Target, the phage tail tube protein from Abiotrophia defectiva: MRNKNAKRKHFIADRTKTVDTVDKVSEWLALGKDITSMENDMDEKTESYSDYAGDGTEHDEIIGVTPKWKGSGKLNRDDKAQALIEAKEYAIGEERKIFHKYVDSDGKTERAGLATLTDIKIAGGDASEYEEIEFTISHDEVPKKKTVTPAVSPVPGG

Starting design, an 82-residue minibinder: SEREERLSRLLRRMAEYLEENREELKEDYREYKRTGKGFSPAAILLDFLQSTGEFRLTRKELRALREAQRRFFERIEEEDNQ

Backbone model:
């Protein structure tokens, strides 16, 4: 069954000196309803091993596929996740690192990991439109999968 | 071989994924062709890979999956031109 991008939930957190791995994240900031588009794309990351015979041919190279998410929507200056994105607008290098988590449309699978914010655009758009925010979240590595067991059993009235 | 069996399983699952989602994929592809936005062929392939949990592929496997997707959308374009 295909997971629909519109029904996926997305969350970000800052990468700091003390919260330096995804497992240390304690507060995830939701990309809320004002973000109207999260487009899925992919990057290919060659793994570090190859099967060279010294002729330069690679036959068993392993390709890691990593997610890239292009987000856009209505600028909301009171939104904590958007505030984090805006704070990174002019950041460079390691300062652009965040953690990103997305939850599949069925709510049962989470994927989270280190990512890089790029292509941040604040207050763009047509003069006759409300202000916009745009950004790209590119995972630096294959995100870690976690199966989430729902806390609520199928109980009447529950 | 085990690698050939894995590739065959991936291609079978890809074909099933494409057919199970045919109408949604047709609309996504038409929108992408018209606007350059939306659920691109690359995003669709990643969605398939996420649904299977297969994030690590050989070059041969990735090429074969891309080829299967390309042929699927070629058939859609042929239908649209009829």
């Amino acid at each position: 069954m295909r997971n629909k991008n519109a029904k996926r939930k997305h969350f970000i957190a800052d990468r700091t000196k003390t919260v330096d791995t995804v497992d240390k994240v304690s507060e995830w900031l939701a990309l809320g309803k004002d973000i109207t588009s999260m487009e899925n794309d992919m990057d290919e990351k060659t793994e570090s091993y190859s099967d060279y015979a010294g002729d330069g041919t690679e036959h068993d190279e392993i390709i890691g596929v990593t997610p890239k998410w292009k987000g856009s929507g209505k600028l909301n200056r009171d939104d904590k996740a958007q505030a984090l994105i805006e704070a990174k607008e002019y950041a460079i290098g390691e300062e652009r690192k965040i953690f990103h988590k997305y939850v599949d449309s069925d709510g049962k699978t989470e994927r989270a990991g280190l990512a890089t914010l790029t292509d941040i655009k604040i207050a763009g758009g047509d003069a006759s439109e409300y202000e916009e925010i745009e950004f790209t979240i590119s995972h630096d590595e294959v995100p870690k999968k976690k199966t989430v067991t729902p806390a609520v059993s199928p109980v009447p009235g529950g | 071989s085990e690698r050939e069996e894995r590739l065959s399983r991936l291609l079978r699952r890809m074909a099933e994924y494409l057919e199970e989602n045919r109408e949604e994929l047709k609309e996504d592809y038409r929108e992408y062709k018209r606007t350059g936005k939306g659920f691109s062929p690359a995003a669709i392939l990643l969605d398939f890979l996420q649904s299977t949990g297969e994030f690590r592929l050989t070059r041969k496997e990735l090429r074969a999956l891309r080829e299967a997707q390309r042929r699927f959308f070629e058939r859609i374009e042929e239908e649209d031109n009829q």

The site combined the target's basic N-terminal region (R2, K4, R8), a strand surface around its N40, M42, V65 and P67, and an acidic area including its E44, E47, D60 and E61. The binder met these with three helices and a short strand. Every structure and binding effect described here came from computation, and none was measured.

Each candidate was compared with the parent, the best design up to that point. Residues below belong to the binder unless marked as the target's.

## Candidate 1: positions 20, 42, 57 and 59

The replacements were E20M, A42L, L57S and R59K. E20 made no lasting contact, and A42 grazed target D41 and M42. L57 paired its backbone with target I63, while R59 formed a backbone bond and a salt bridge with target E61. The set was predicted to be very harmful. No reliable binding arrangement emerged, so the responsible replacement could not be identified.

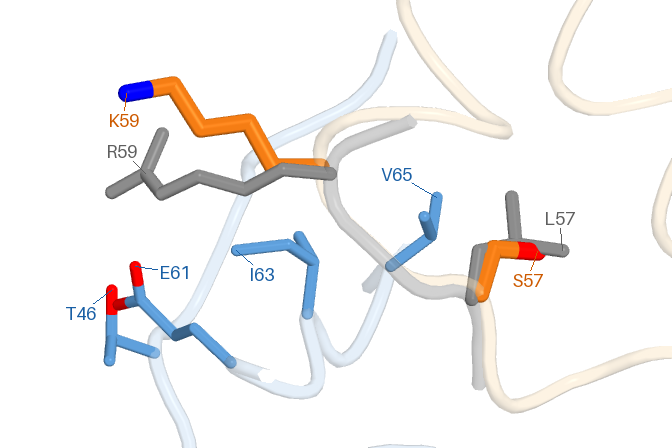
R59K and L57S, laid onto the parent's pose near target T46, E61, I63 and V65, with old side chains gray, new ones orange and target residues blue. Only one of the repeated predictions is pictured each time, with dashes for its possible hydrogen bonds; the text counts only contacts that most of the models share.

## Candidate 2: positions 38, 42, 47 and 55

G38R, A42W, D47S and F55M came together. G38 and A42 only brushed the target, but D47 formed a salt bridge with target R8, and F55 lay against target R111 and V142. These too were predicted to be very harmful, leaving the binder without a credible placement. Added bulk, the lost charge or the lost ring could each have contributed.

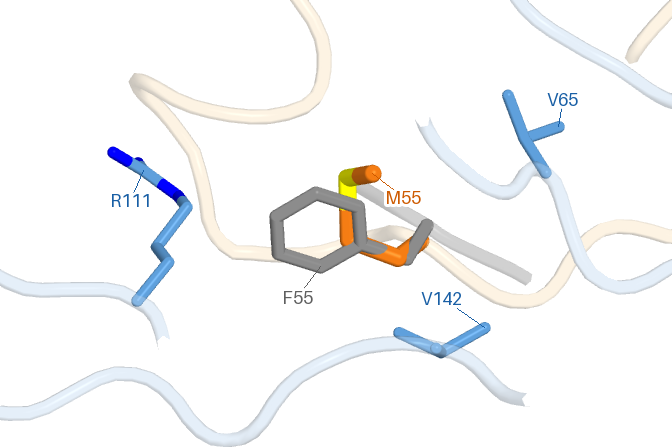
F55M beside target V65, R111 and V142.

## Candidate 3: positions 28, 45, 49 and 59

This candidate carried D28F, L45F, L49H and R59H. D28 and R59 had formed salt bridges with target R2 and E61, while L45 and L49 covered target M42 and V65. The combination was predicted to be severely harmful. Its position on the target was uncertain, perhaps because charge pairs and nonpolar contacts were disturbed at once.

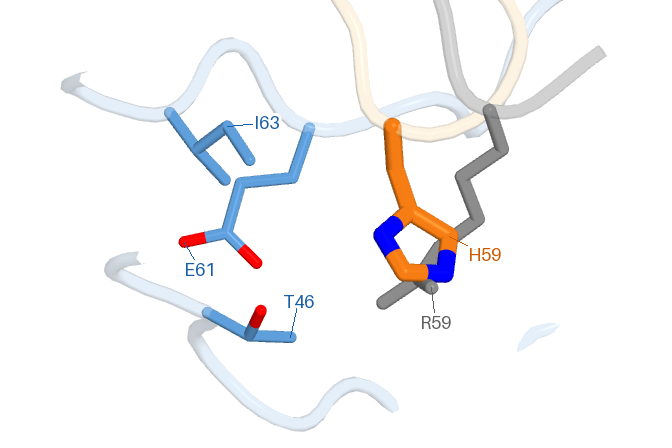
R59H near target T46, E61 and I63.

## Candidate 4: positions 43, 44, 52 and 60

Among the residues altered by A43G, I44V, T52I and K60R, only A43 had a regular contact, resting against target N40. The group was predicted to be helpful, and this candidate became the parent. G43 made a backbone hydrogen bond to target N40, while the other new residues stayed clear. Removing a methyl group may have let helix 2 approach more closely, although no replacement was isolated.

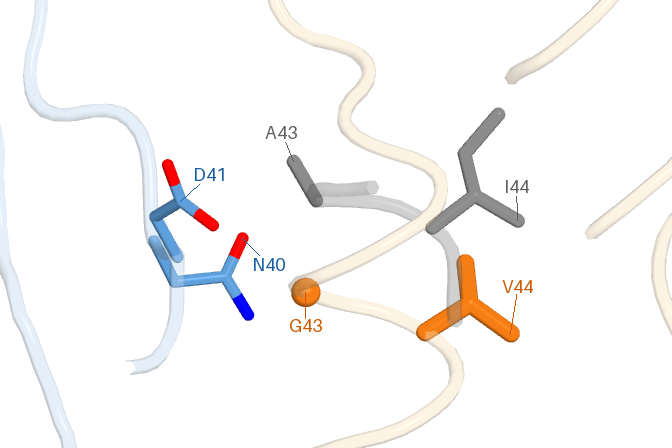
A43G and I44V with target N40 and D41.

## Candidate 5: positions 57 and 59

L57I and R59F altered the stretch paired with target I63 and E61, where R59 also formed salt bridges with target E44 and E61. The pair was predicted to be very harmful, and no dependable complex was obtained. Phenylalanine cannot offset acidic neighbors, a plausible cause, but isoleucine's branching may also have mattered.

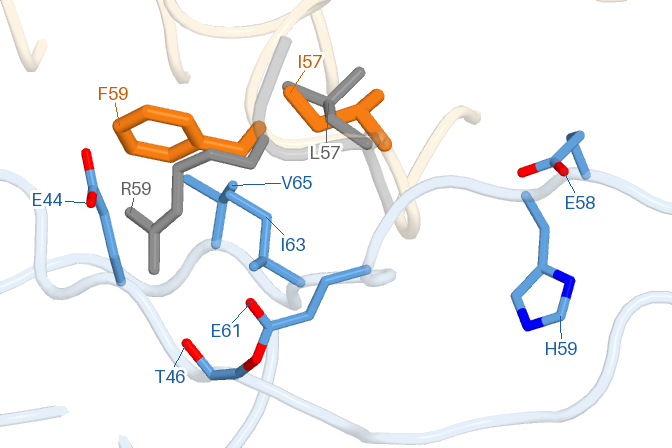
R59F and L57I among target E44, T46, E58, H59, E61, I63 and V65.

## Candidate 6: position 17

Y17W enlarged a helix 1 residue that grazed target K4. It was predicted to be harmful. W17 only skimmed target M1 and R2; elsewhere, E27 gained a salt bridge with target K4 and Q50 lost a hydrogen bond to target R111. These shifts gave no clear explanation.

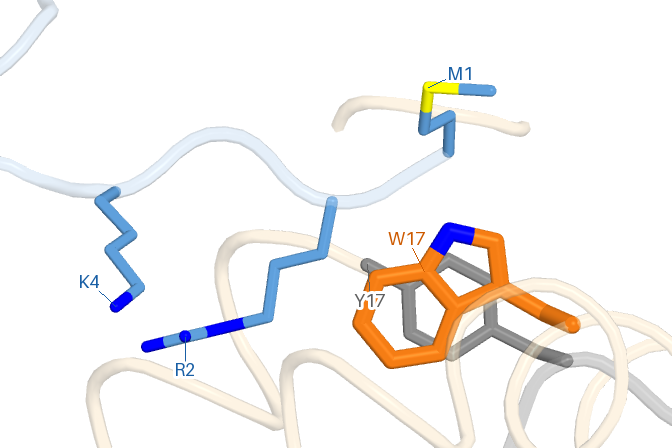
Y17W near target M1, R2 and K4.

## Candidate 7: position 47

D47R reversed the charge of a helix 2 residue that formed salt bridges with target K4 and R8. The reversal was predicted to be very harmful. R47 sat close to target R8, so repulsion probably replaced attraction.

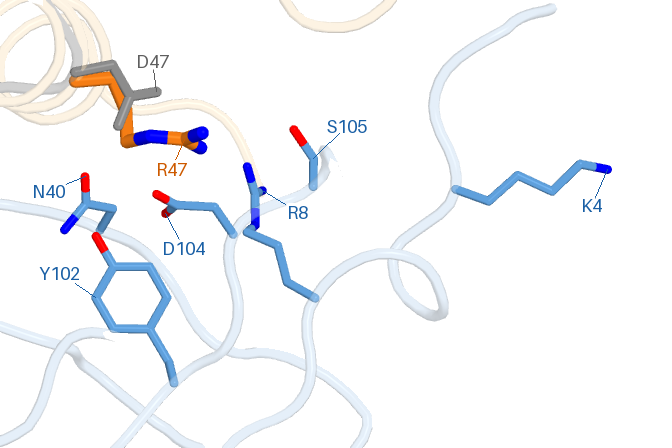
D47R with target K4, R8, N40, Y102, D104 and S105.

## Candidate 8: position 50

Q50M removed a helix 2 amide that hydrogen-bonded to target Y102 and R111. Methionine was predicted to be helpful and entered the parent. It nestled against target P67 and R111, with a backbone hydrogen bond to the latter. A flexible nonpolar chain probably suited the proline ring and arginine's hydrocarbon stem, and it costs less than an amide to withdraw from water.

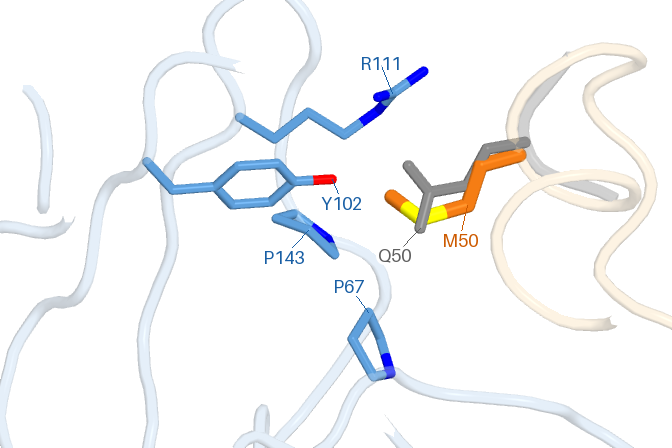
Q50M among target P67, Y102, R111 and P143.

## Candidate 9: positions 53 and 66

G53N changed a loop residue away from the target, and R66K changed the helix 3 partner of target E44. Together they were predicted to be helpful, and both were carried forward. K66 kept the salt bridge, and N53 made no lasting contact. Elsewhere, E24 gained contact with target N3 and D47 lost its bridge to target K4. The source of the benefit was unclear.

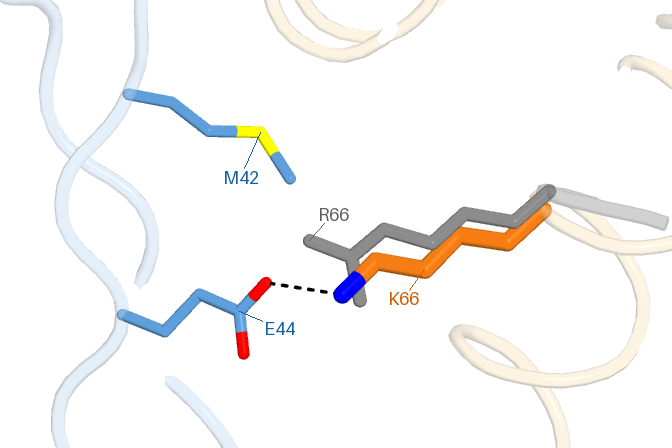
R66K beside target M42 and E44.

## Candidate 10: position 44

In the new parent, V44 rested against target R2. V44Q was predicted to be harmful. Glutamine lost that contact, and the hydrogen bond from D47 to target N40 disappeared too. A compact nonpolar side chain probably fitted better beside the arginine's stem.

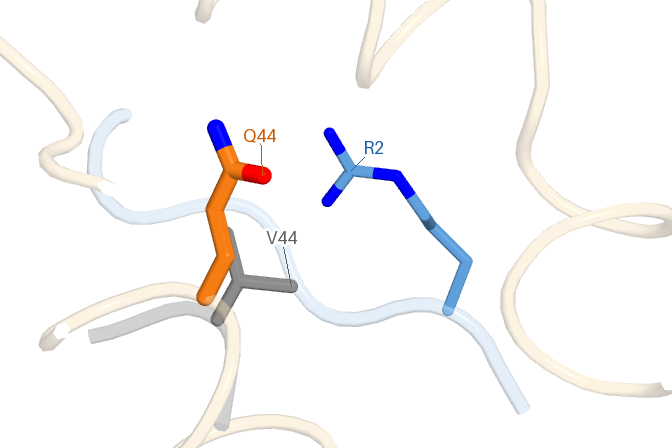
V44Q next to target R2.

## Candidate 11: positions 3, 27, 28 and 43

Here the replacements were R3M, E27M, D28F and G43M. R3 had formed a salt bridge with target D55, and D28 one with target R2. E27 and D28 hydrogen-bonded to target N3, and G43 to target N40. The set was predicted to be strongly harmful. F28 lay against target M1 and R2, and M43 against target E39 and N40, but those polar bonds were gone. Extra surface contact apparently could not repay their loss.

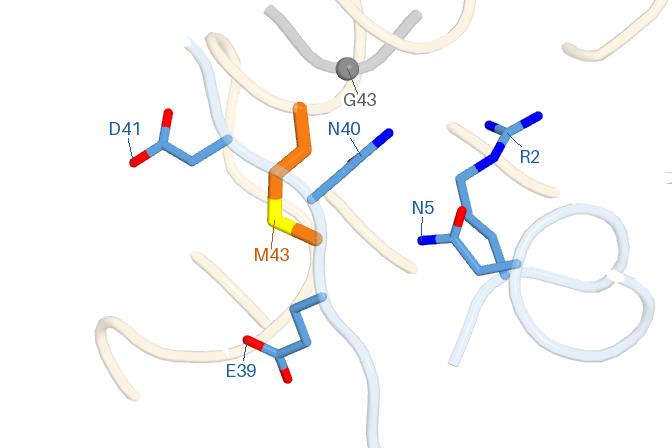
G43M with target R2, N5, E39, N40 and D41.

## Candidate 12: positions 3, 24, 44 and 45

R3H, E24R, V44Q and L45M were combined. R3 had touched target Y52 and D55, E24 target N3 and K4, V44 target R2, and L45 target M42. This candidate was predicted to be very harmful. The binder shifted, H3 lost the salt bridge, and R24 approached target R8, which lost its pairing with D47. M45 still met target M42. Poorer charge matching probably added to the cost already seen for Q44.

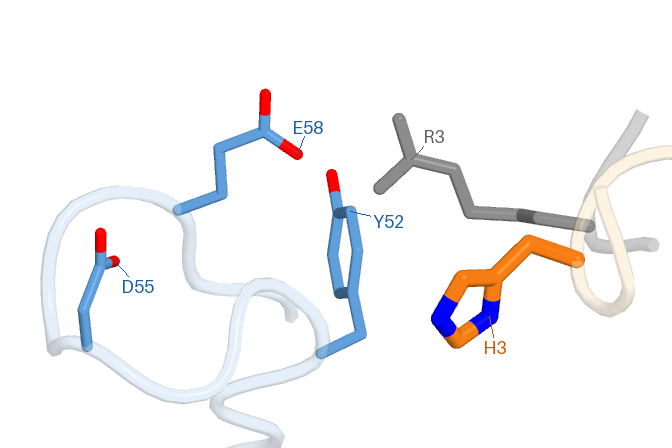
R3H near target Y52, D55 and E58.

## Candidate 13: position 24

E24R was then tried alone, replacing a glutamate that touched target N3 and hydrogen-bonded to the backbone of target K4. It was predicted to be harmful, though less so than the preceding combination. R24 held no regular contact, probably because it could not accept that hydrogen bond and faced a basic surface.

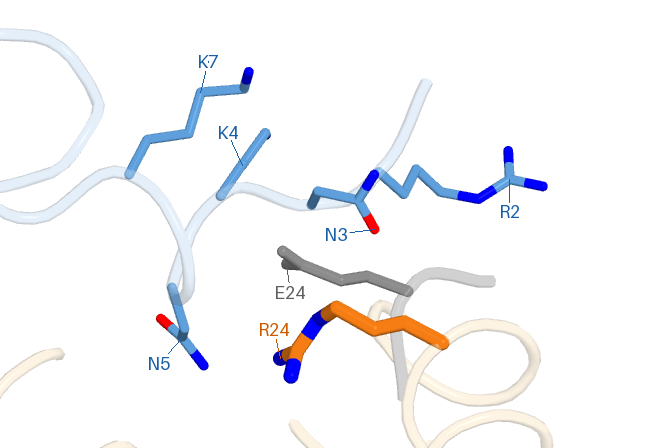
E24R beside target R2, N3, K4, N5 and K7.

## Candidate 14: position 58

T58S removed a methyl group from a strand residue lying against target D60. The replacement was predicted to be harmless, with no real gain, so the parent kept T58. Serine retained the contact and added a hydrogen bond to target D60, which may have been worth little in competition with water.

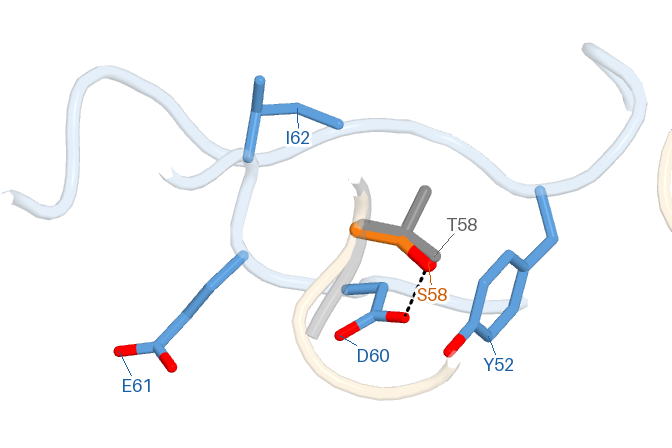
T58S with target Y52, D60, E61 and I62.

## Candidate 15: positions 55, 57, 60 and 62

F55Y, L57F, R60Y and L62F all introduced aromatic side chains. F55 and L57 had paired their backbones with target V65 and I63, R60 brushed target D60, and L62 touched target E44 and I63. The group was predicted to be harmful. Yet the backbone pairing survived, Y55 hydrogen-bonded to target R111, and F62 reached target V65. E24 lost contact with target N3, but the contacts did little to explain the result.

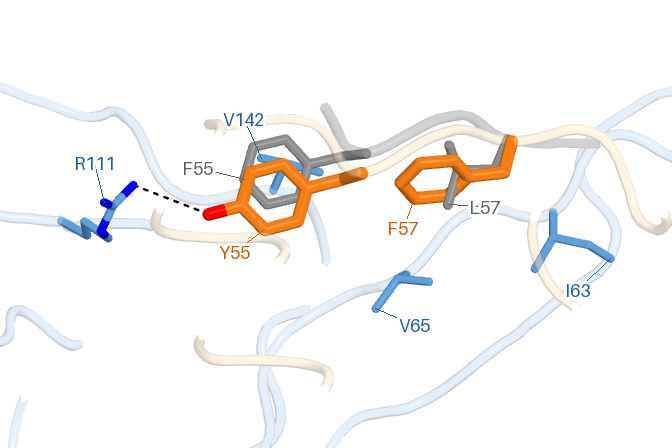
F55Y and L57F along target I63, V65, R111 and V142.

## Candidate 16: positions 3, 43, 45 and 57

R3M, G43E, L45H and L57N changed residues that met target Y52 and D55, N40, M42 and I63, respectively. They were predicted to be severely harmful, with no trustworthy placement for the binder. Crowding at position 43 or polar groups replacing the leucines were possible causes that could not be separated.

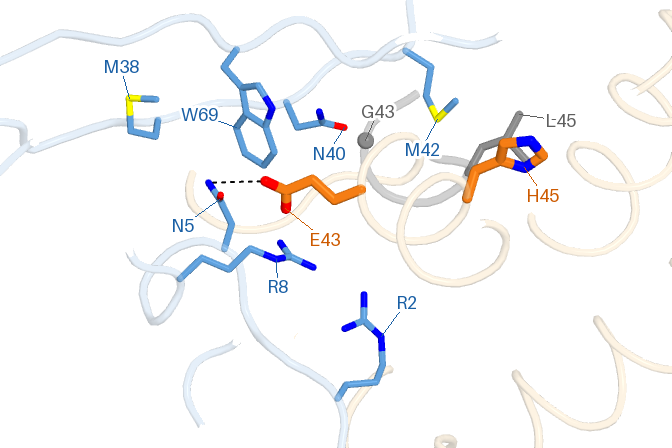
G43E and L45H near target R2, N5, R8, M38, N40, M42 and W69.

## Candidate 17: position 24

E24S put a short, neutral side chain in place of the glutamate beside target N3 and K4. Serine was predicted to be harmful. It hydrogen-bonded to target R2 instead, and N21 and L25 also gained contacts there. Since arginine had fared poorly as well, glutamate's negative charge and its bond to the target backbone probably mattered.

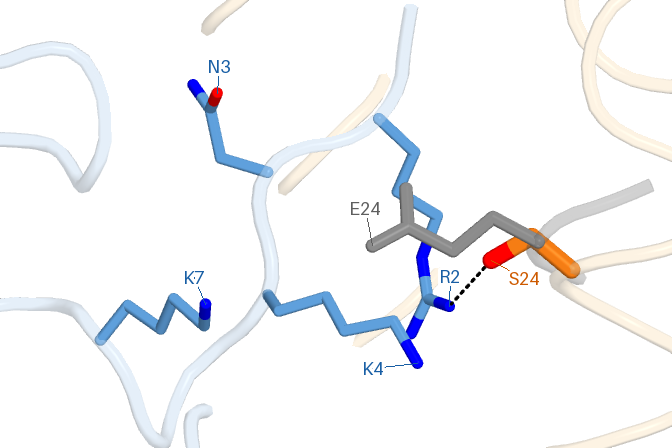
E24S with target R2, N3, K4 and K7.

## Candidate 18: position 47

D47F removed a carboxylate that now formed salt bridges with target R2 and R8 and a hydrogen bond with target N40. The replacement was predicted to be harmful. F47 fitted against target R8, N40, W69 and Y102, but offered no charge. Taken with D47R, this suggested that the position preferred an acid, and that a neutral ring cost less than a positive charge.

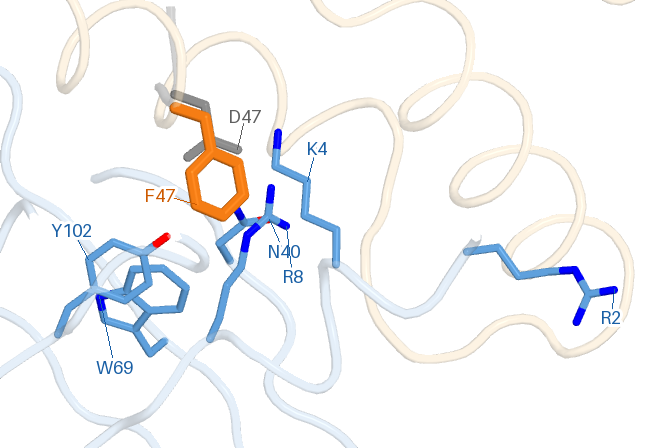
D47F among target R2, K4, R8, N40, W69 and Y102.

## Candidate 19: positions 45 and 60

L45V shortened the side chain covering target M42, and R60Y replaced one that grazed target D60. The pair was predicted to be harmful. V45 still touched target M42 and Y60 made a backbone hydrogen bond to target D60, but L62 lost target I63 and E24 lost target N3. Valine's shorter reach and weaker helix preference, or the lost positive charge, might have been responsible.

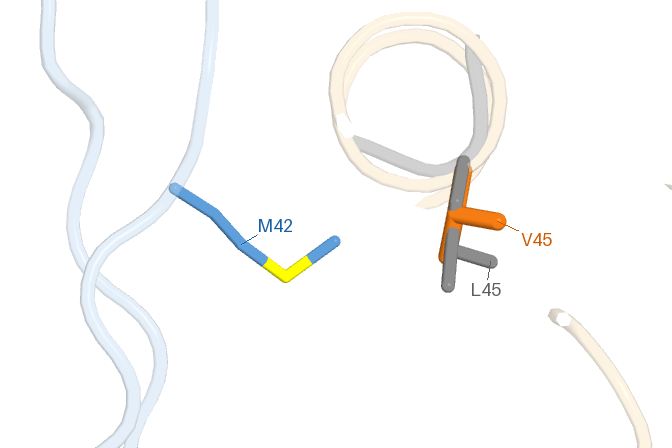
L45V against target M42.

## The resulting design

Candidate 9 was the best overall, carrying A43G, I44V, Q50M, T52I, G53N, K60R and R66K. Its interface was modelled with confidence, and it was predicted to bind far better than the starting design.

Final sequence: SEREERLSRLLRRMAEYLEENREELKEDYREYKRTGKGFSPAGVLLDFLMSINEFRLTRRELRALKEAQRRFFERIEEEDNQ

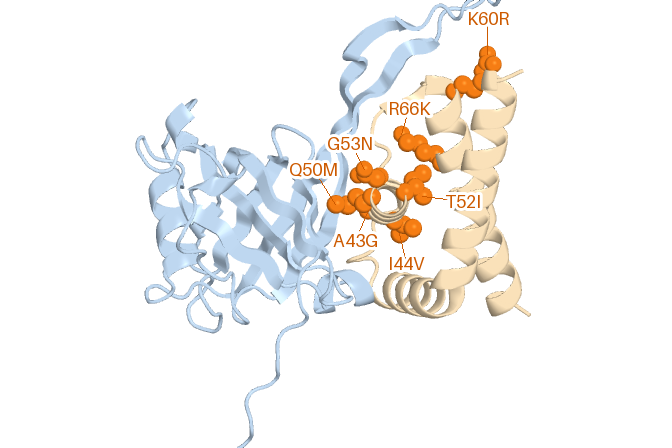
The whole final complex, with the target pale blue, the binder pale orange and side chains that differ from the start as orange spheres.

## What the target wanted

The predictions favored acids facing the target's basic N-terminal region. Single replacements supported E24 and D47, and the modelled contacts suggested a similar role for D28. On the acidic side they favored basic residues, with R3, R56, R59 and K66 meeting target D55, E47, E61 and E44, although none was tested alone.

Between these areas, the favored design had a largely nonpolar helix face: compact V44 against target R2, leucines at 45, 46 and 49 over target M42, P67 and V65, and methionine at 50 against target Y102 and R111. Glycine at 43 bonded to target N40, with support only from grouped replacements. The backbones of F55, L57 and R59 paired with the target's strand, and position 58 accepted threonine or serine.

The predictions argued against positive charges at 24 or 47, glutamine at 44, tryptophan at 17, and trading salt bridges for nonpolar bulk. Every candidate that replaced R59 lost a reliable placement, though always alongside other replacements. Added contacts alone were a poor guide, and the favored side chains were those that matched the charge and shape of the target surface facing them.